# Mutating a minibinder against a Pseudoalteromonas peroxiredoxin

The starting design was a 64-residue, three-helix minibinder with no reliable predicted position on its target, a peroxiredoxin family protein from an unclassified Pseudoalteromonas. All structures and binding effects described here came from computation, not measurement.

Target sequence: MFTFFLATAETPIGGIKIAVGDDLLTFKTENFDSSSLAGKRTLLKFYRGSWCPYCSAELVMFETLKPKLDEYNIQIVGISNDTIAQQKEHKIRDNISHTLVADPELNIIRQYGVEHHKALGATSENLISMFGISMPLPWKMKYKPMSIPTSILIDENGKILWIDQSKDYRLRASEDAVMGAVTANFTKD

Starting binder: MSLEEAGARTDREFLEVAARSDQMTIDEAERLFRRILARYAPYLEEEDRQDLEAFIDELFRRAR

Folding the sequences together gives this model.
């Protein structure tokens, strides 16, 4: 009997490519190498981008959790399709101290199977109306692939212990859910 | 200027023109839209520029 993790209204392209019990999928970018995760526990977070208020609020929440996560020797690593420059600006804006990895070509995002091509869908905020015509604005979300928000807990040997993926990009794992996964899988040093 | 910032500014300026479109002709609005695209074009990728050109073409085709 198998449980599917990806039955949502915003179904990922090609489906998720990791499961609890798997080794992390190694990756390397211009300025980050996943080999650097060895020997540490990692909370890996795929997020939509620096522009997303729900993602930004979650990364700020991770900063407030940092003292508790440090007791378990857990580092936080975020991944999005932002450029390095966009992530640098984001870190300054929100006082983010944890590592952000830029994946503007979607190599890591596609490798993990957490890519989503569709925008959030048309809303009244995304429509333009003039001269009796209403059309969705073509910008940013309609045709730009991005991550489905996904949190992954990885042990010091690179083993995936916990995966949380939201059906709705506005929903995130709570502090209690994150710390519950941490305490269920790890002891303090 | 980042791609995300250029896109957000483009959308905002398009909406500002739309908000006062009852005060202008279709031709005047189209010229404003194309001027806005030209302003932000240096910060856009080719695909984004093409998508915005197609959007402007279709909007004003339907308006006429």

Each step mutated the running best, initially the starting design. Residues belong to the binder unless identified as the target's.

## Step 1. Positions 3, 4 and 58

Mutating L to M at position 3, E to Y at position 4 and E to R at position 58 probably loosened binding. These changes in helices 1 and 3 left the binder without a dependable placement, so no contact could explain the decline.

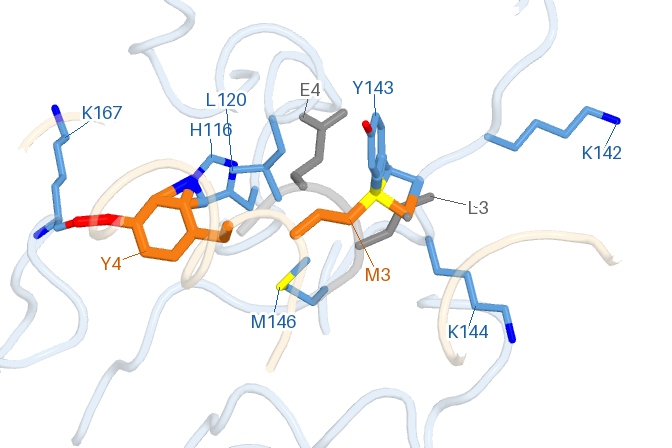
The mutations at positions 3 and 4 near target L120, K142 and Y143, with old side chains gray, new ones orange and target residues blue. Throughout, dashed lines are the polar contacts of just the one model drawn; the text goes by what most predictions agree on, which may be fewer bonds.

## Step 2. Positions 8, 47 and 63

The changes were A to F at position 8, E to K at position 47 and A to D at position 63, and the predicted hold was looser. Adding an aromatic ring to helix 1 and altering charges on helix 3 still gave no settled pose to interpret.

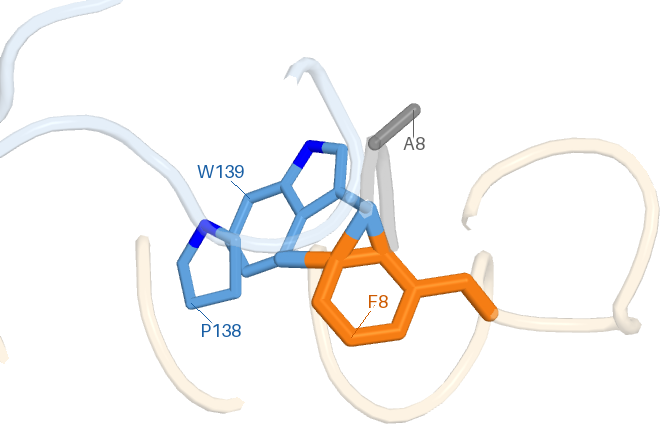
A to F at position 8, with target P138 and W139.

## Step 3. Position 47

Given E to D at position 47, the binder was expected to bind about as before. Shortening this helix 3 acid left the placement uncertain, and the starting design remained the running best.

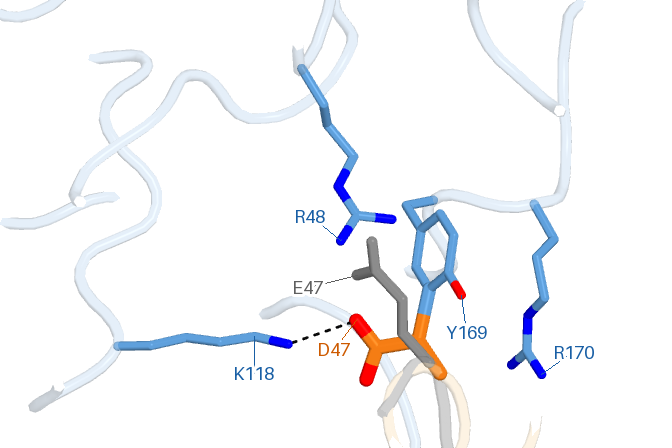
E to D at position 47, with target R48, K118 and Y169.

## Step 4. Positions 50, 52 and 54

With Q to Y at position 50, L to Y at position 52 and A to G at position 54, modelled binding rose, giving a new running best. Helix 3 now had a credible seat. Y50 lay against target R170 and Y52 against target P138, while Y50 and G54 each made a backbone hydrogen bond with target Y54. Aromatic rings pack well on arginine and proline, and glycine allows close approach, but no single mutation could be credited.

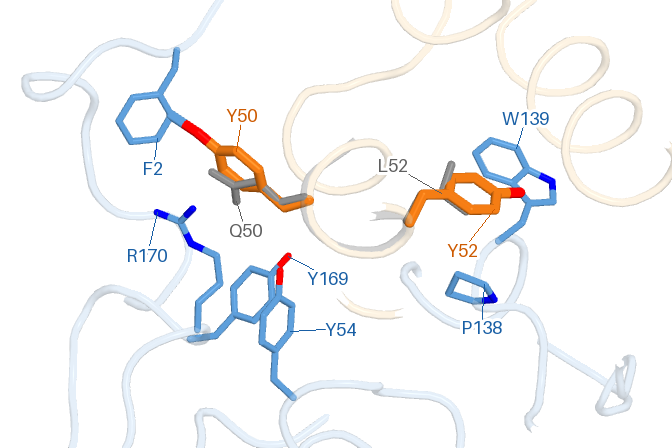
Q to Y at position 50 and L to Y at position 52, with target Y54, P138 and R170.

## Step 5. Position 50

Mutating Y to F at position 50 probably left binding about as tight, and Y50 was retained. The ring still met target R170, but the hydrogen bond to target Y54 disappeared, while D11 gained contact with target W139. The tyrosine hydroxyl appeared dispensable.

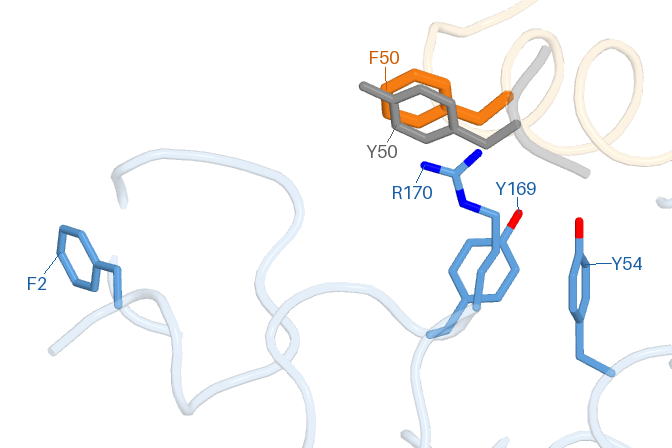
Y to F at position 50, with target Y54 and R170.

## Step 6. Positions 11, 47 and 50

The changes were D to N at position 11, E to D at position 47 and Y to Q at position 50, and the predicted hold was essentially unchanged. N11 stayed on target L137, and D47 gave up salt bridges to target K118 and K142. Q50 still reached target R170, suggesting that a ring was not essential there. None was kept.

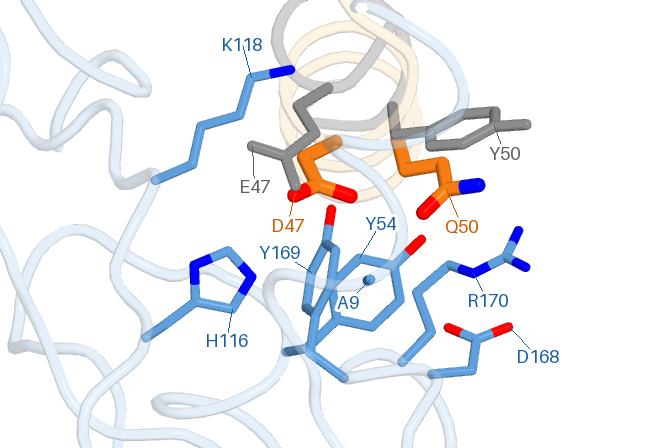
E to D at position 47 and Y to Q at position 50, with target K118, Y169 and R170.

## Step 7. Positions 33, 52 and 55

Given F to R at position 33, Y to A at position 52 and F to D at position 55, the binder was expected to bind far worse. It no longer docked convincingly. F33, in helix 2, had covered target I128 and M130, Y52 had met target P138, and F55 had spanned target P53, I128, M135, L137 and P138. Replacing three rings with two charges and a methyl group plausibly dismantled the hydrophobic center.

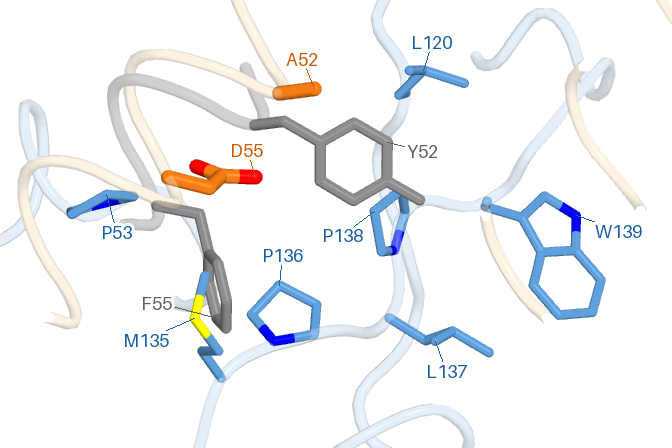
Y to A at position 52 and F to D at position 55, with target P53, M135, L137 and P138.

## Step 8. Position 62

With R to K at position 62, modelled binding held steady, and R62 stayed. Near the end of helix 3, arginine had hydrogen-bonded to target S56, paired with target D94 and touched target I133 and M135. Lysine kept only the I133 contact. Relief of repulsion from target R93 may have offset the losses.

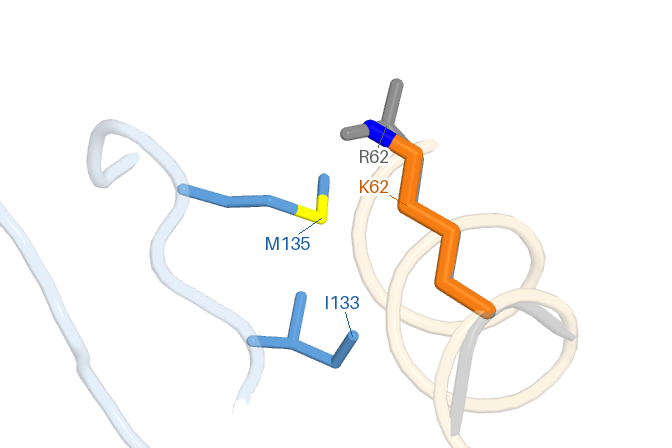
R to K at position 62, with target I133 and M135.

## Step 9. Position 3

Mutating L to V at position 3 probably tightened binding, and the variant became the running best. At the start of helix 1, leucine had rested on target W139, which the smaller valine only grazed. The contacts did not explain the gain.

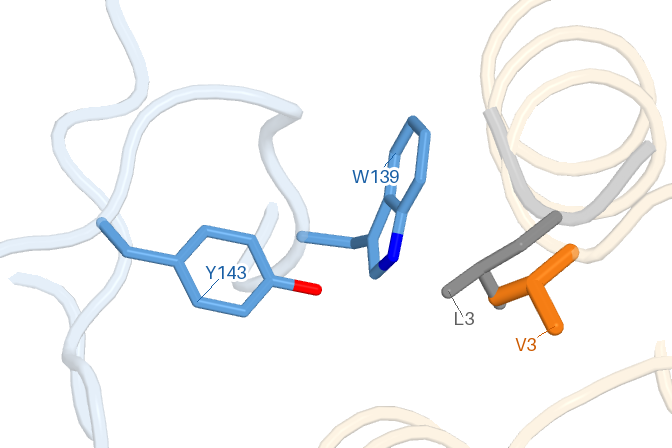
L to V at position 3, with target W139 and Y143.

## Step 10. Positions 15 and 21

The changes were L to K at position 15 and S to A at position 21, and the predicted hold was tighter. Both were carried forward. In helix 1, K15 left target L137 but kept target I128 and added a hydrogen bond to target N126. Lysine suits such a border, having a nonpolar stem and a polar tip. The loop residue A21 met target M130 and F131 as serine had, without bringing a hydroxyl to that oily surface.

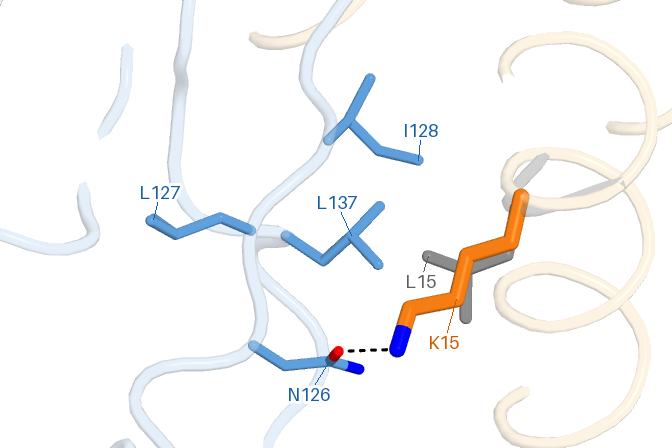
L to K at position 15, with target N126, I128 and L137.

## Step 11. Positions 8, 11, 45 and 48

Given A to E at position 8, D to N at position 11, E to I at position 45 and D to T at position 48, the binder was expected to bind better. All four joined the running best. The loop residue I45 reached target L120 and M141, where glutamate had made no lasting contact. E8 settled against target W139, and N11 kept target L137. T48 stayed on target W139 but lost aspartate's salt bridge to target K140. Removing three acids beside nonpolar surface may have helped.

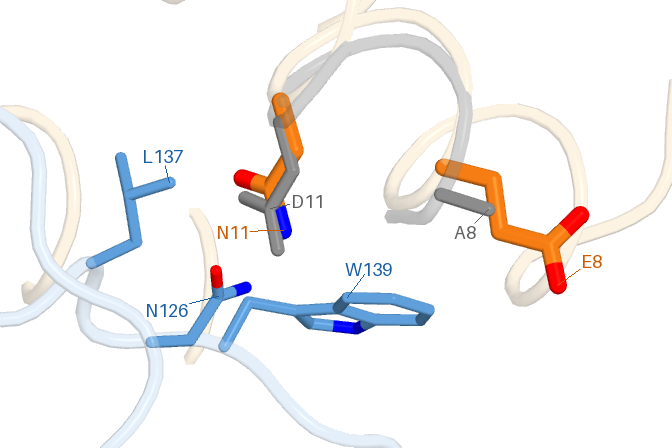
A to E at position 8 and D to N at position 11, with target L137 and W139.

## Step 12. Positions 11, 18 and 54

With N to W at position 11, A to L at position 18 and G to W at position 54, modelled binding dropped sharply. W11 added target W139, and L18 kept alanine's partners. W54 pressed on target P53, Y54 and A57 but lost glycine's backbone hydrogen bond, while K15 lost its bond to target N126. The added bulk may have shifted the binder from its seat.

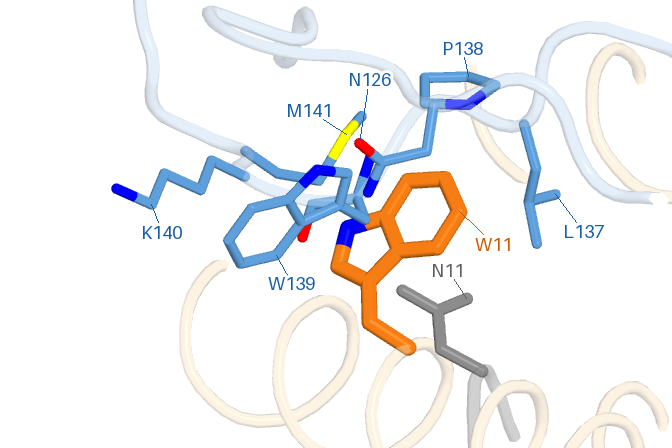
N to W at position 11, with target N126, L137 and W139.

## Step 13. Positions 4, 49, 50 and 51

Mutating E to D at position 4, R to Y at position 49, Y to D at position 50 and D to Y at position 51 probably loosened binding. D4 left target W139, position 49 still lacked a steady partner, and D50 only brushed target Y54 and R170. Y51 packed widely but surrendered the salt bridge to target R48 and the hydrogen bond to target Y169. Extra packing apparently could not repay these losses.

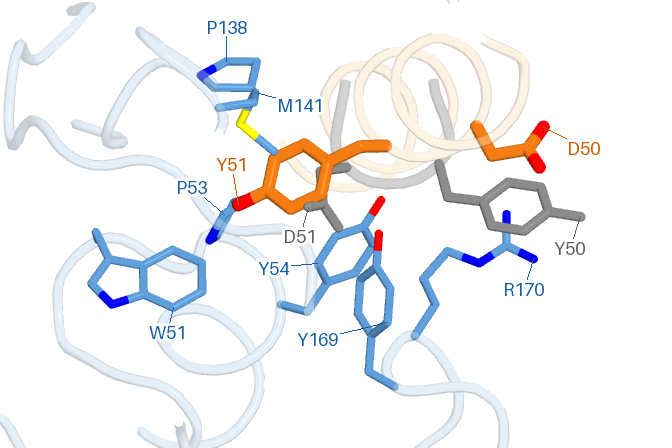
Y to D at position 50 and D to Y at position 51, with target Y54, Y169 and R170.

## Step 14. Positions 18, 26 and 48

The changes were A to F at position 18, I to S at position 26 and T to I at position 48, and the predicted hold was looser. F18 added target S129, S26 offered target F131 less nonpolar surface, and I48 traded target W139 for target L120 and M141. As in step 12, a larger residue at position 18 accompanied loss of the K15 hydrogen bond, hinting at crowding.

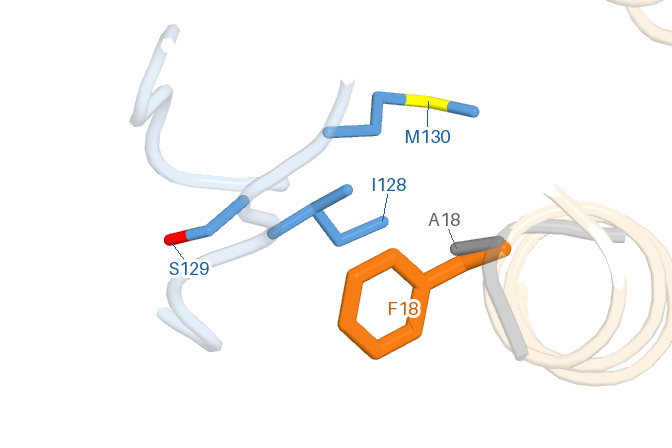
A to F at position 18, with target I128, S129 and M130.

## Step 15. Positions 21, 53 and 54

Given A to L at position 21, E to M at position 53 and G to D at position 54, the binder was expected to bind far worse. Its placement became unreliable. A21 had fitted against target M130 and F131, while E53 had only skimmed target Y54. Both replacements of G54 had now accompanied large losses, suggesting little room there, although neither was tested alone.

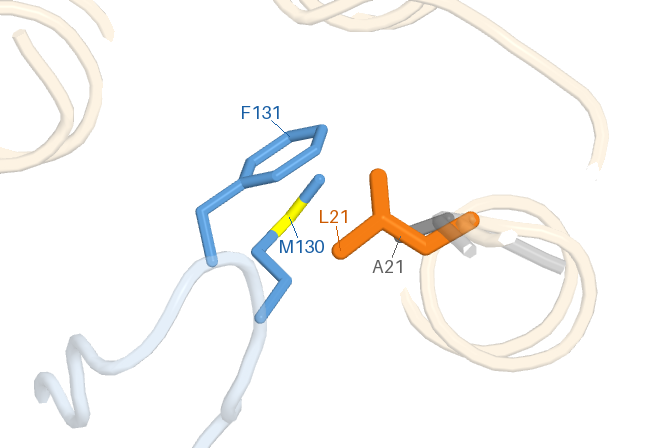
A to L at position 21, with target M130 and F131.

## Step 16. Positions 52, 59 and 62

With Y to F at position 52, L to Y at position 59 and R to E at position 62, modelled binding fell steeply. F52 added target L137, and Y59 hydrogen-bonded to the backbone of target M130 and I133. However, E62 lost the salt bridge to target D94, and K15 its hydrogen bond. Charge reversal or crowding by Y59 could have been responsible.

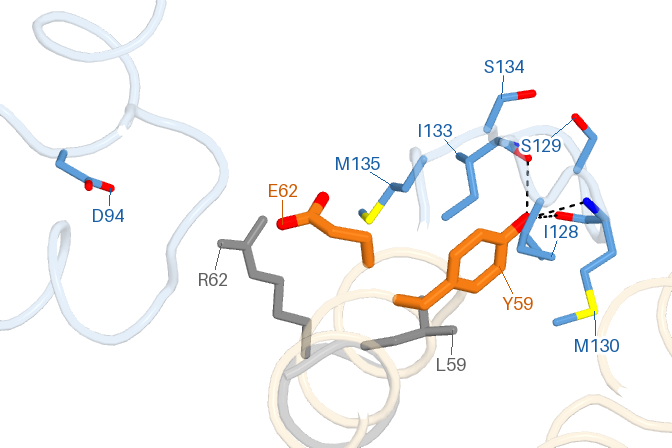
L to Y at position 59 and R to E at position 62, with target D94, M130 and I133.

## Step 17. Positions 7, 26 and 55

Mutating G to V at position 7, I to F at position 26 and F to W at position 55 probably weakened binding greatly. V7 made only glancing contacts, and F26 stayed on target F131. W55 hydrogen-bonded to the backbone of target P136 but left target P53 and P138, while E4 and E8 left target W139. Tryptophan may have been too large for phenylalanine's site.

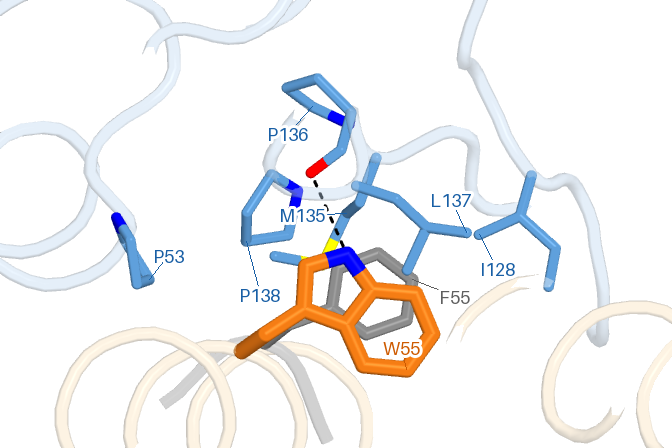
F to W at position 55, with target P53, P136 and P138.

## Step 18. Positions 14, 47 and 59

The changes were F to M at position 14, E to D at position 47 and L to M at position 59, and the predicted hold was tighter. All were kept. M14 stayed on target L137, and M59 on target M130, I133 and M135. D47 retained target Y169 but lost target R48 and L120. Since this acid swap had appeared neutral earlier, the flexible methionines may have improved the fit, though the contacts did not establish this.

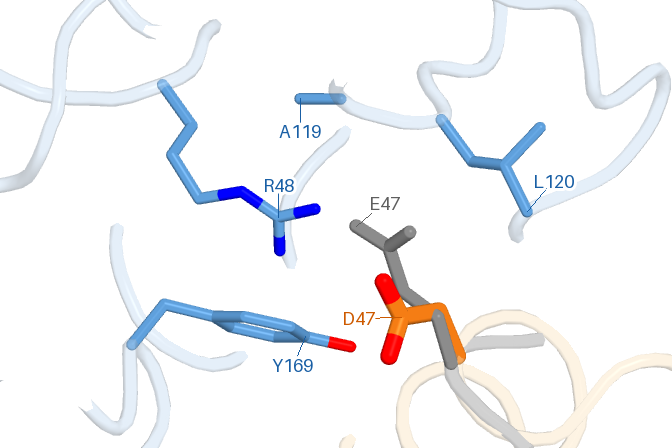
E to D at position 47, with target R48, L120 and Y169.

## What the target wants from a binder

The step 18 design was the overall best, with a confidently modelled interface and far better predicted binding than the start.

Final binder: MSVEEAGERTNREMKEVAARADQMTIDEAERLFRRILARYAPYLIEDTRYDYEGFIDEMFRRAR

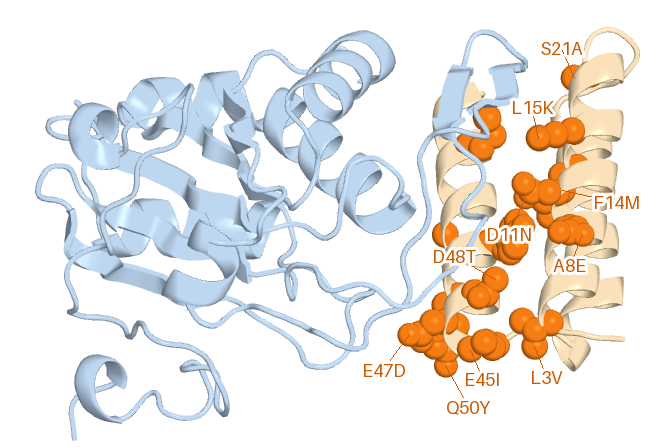
The final complex, with the target pale blue, the binder pale orange and side chains that differ from the start as orange spheres.

The predictions favored nonpolar coverage of the target's surface from I128 to P138. F55 lay at the center, supported by F33, Y52 and methionines at positions 14 and 59. A21, I26 and F60 met target F131, and I45 reached target L120.

Around this core, the favored designs placed D51 against target R48 and Y169, K15 against target N126, and a positive residue at position 62, where arginine paired with target D94. Position 50 accepted tyrosine, phenylalanine or glutamine against target R170.

The predictions disfavored charges in place of the core rings, an acid at position 62, and added bulk at G54, A18, A21 and F55. These warnings came from combined mutations and remain inferences, but larger side chains repeatedly gained contacts while predicted binding fell.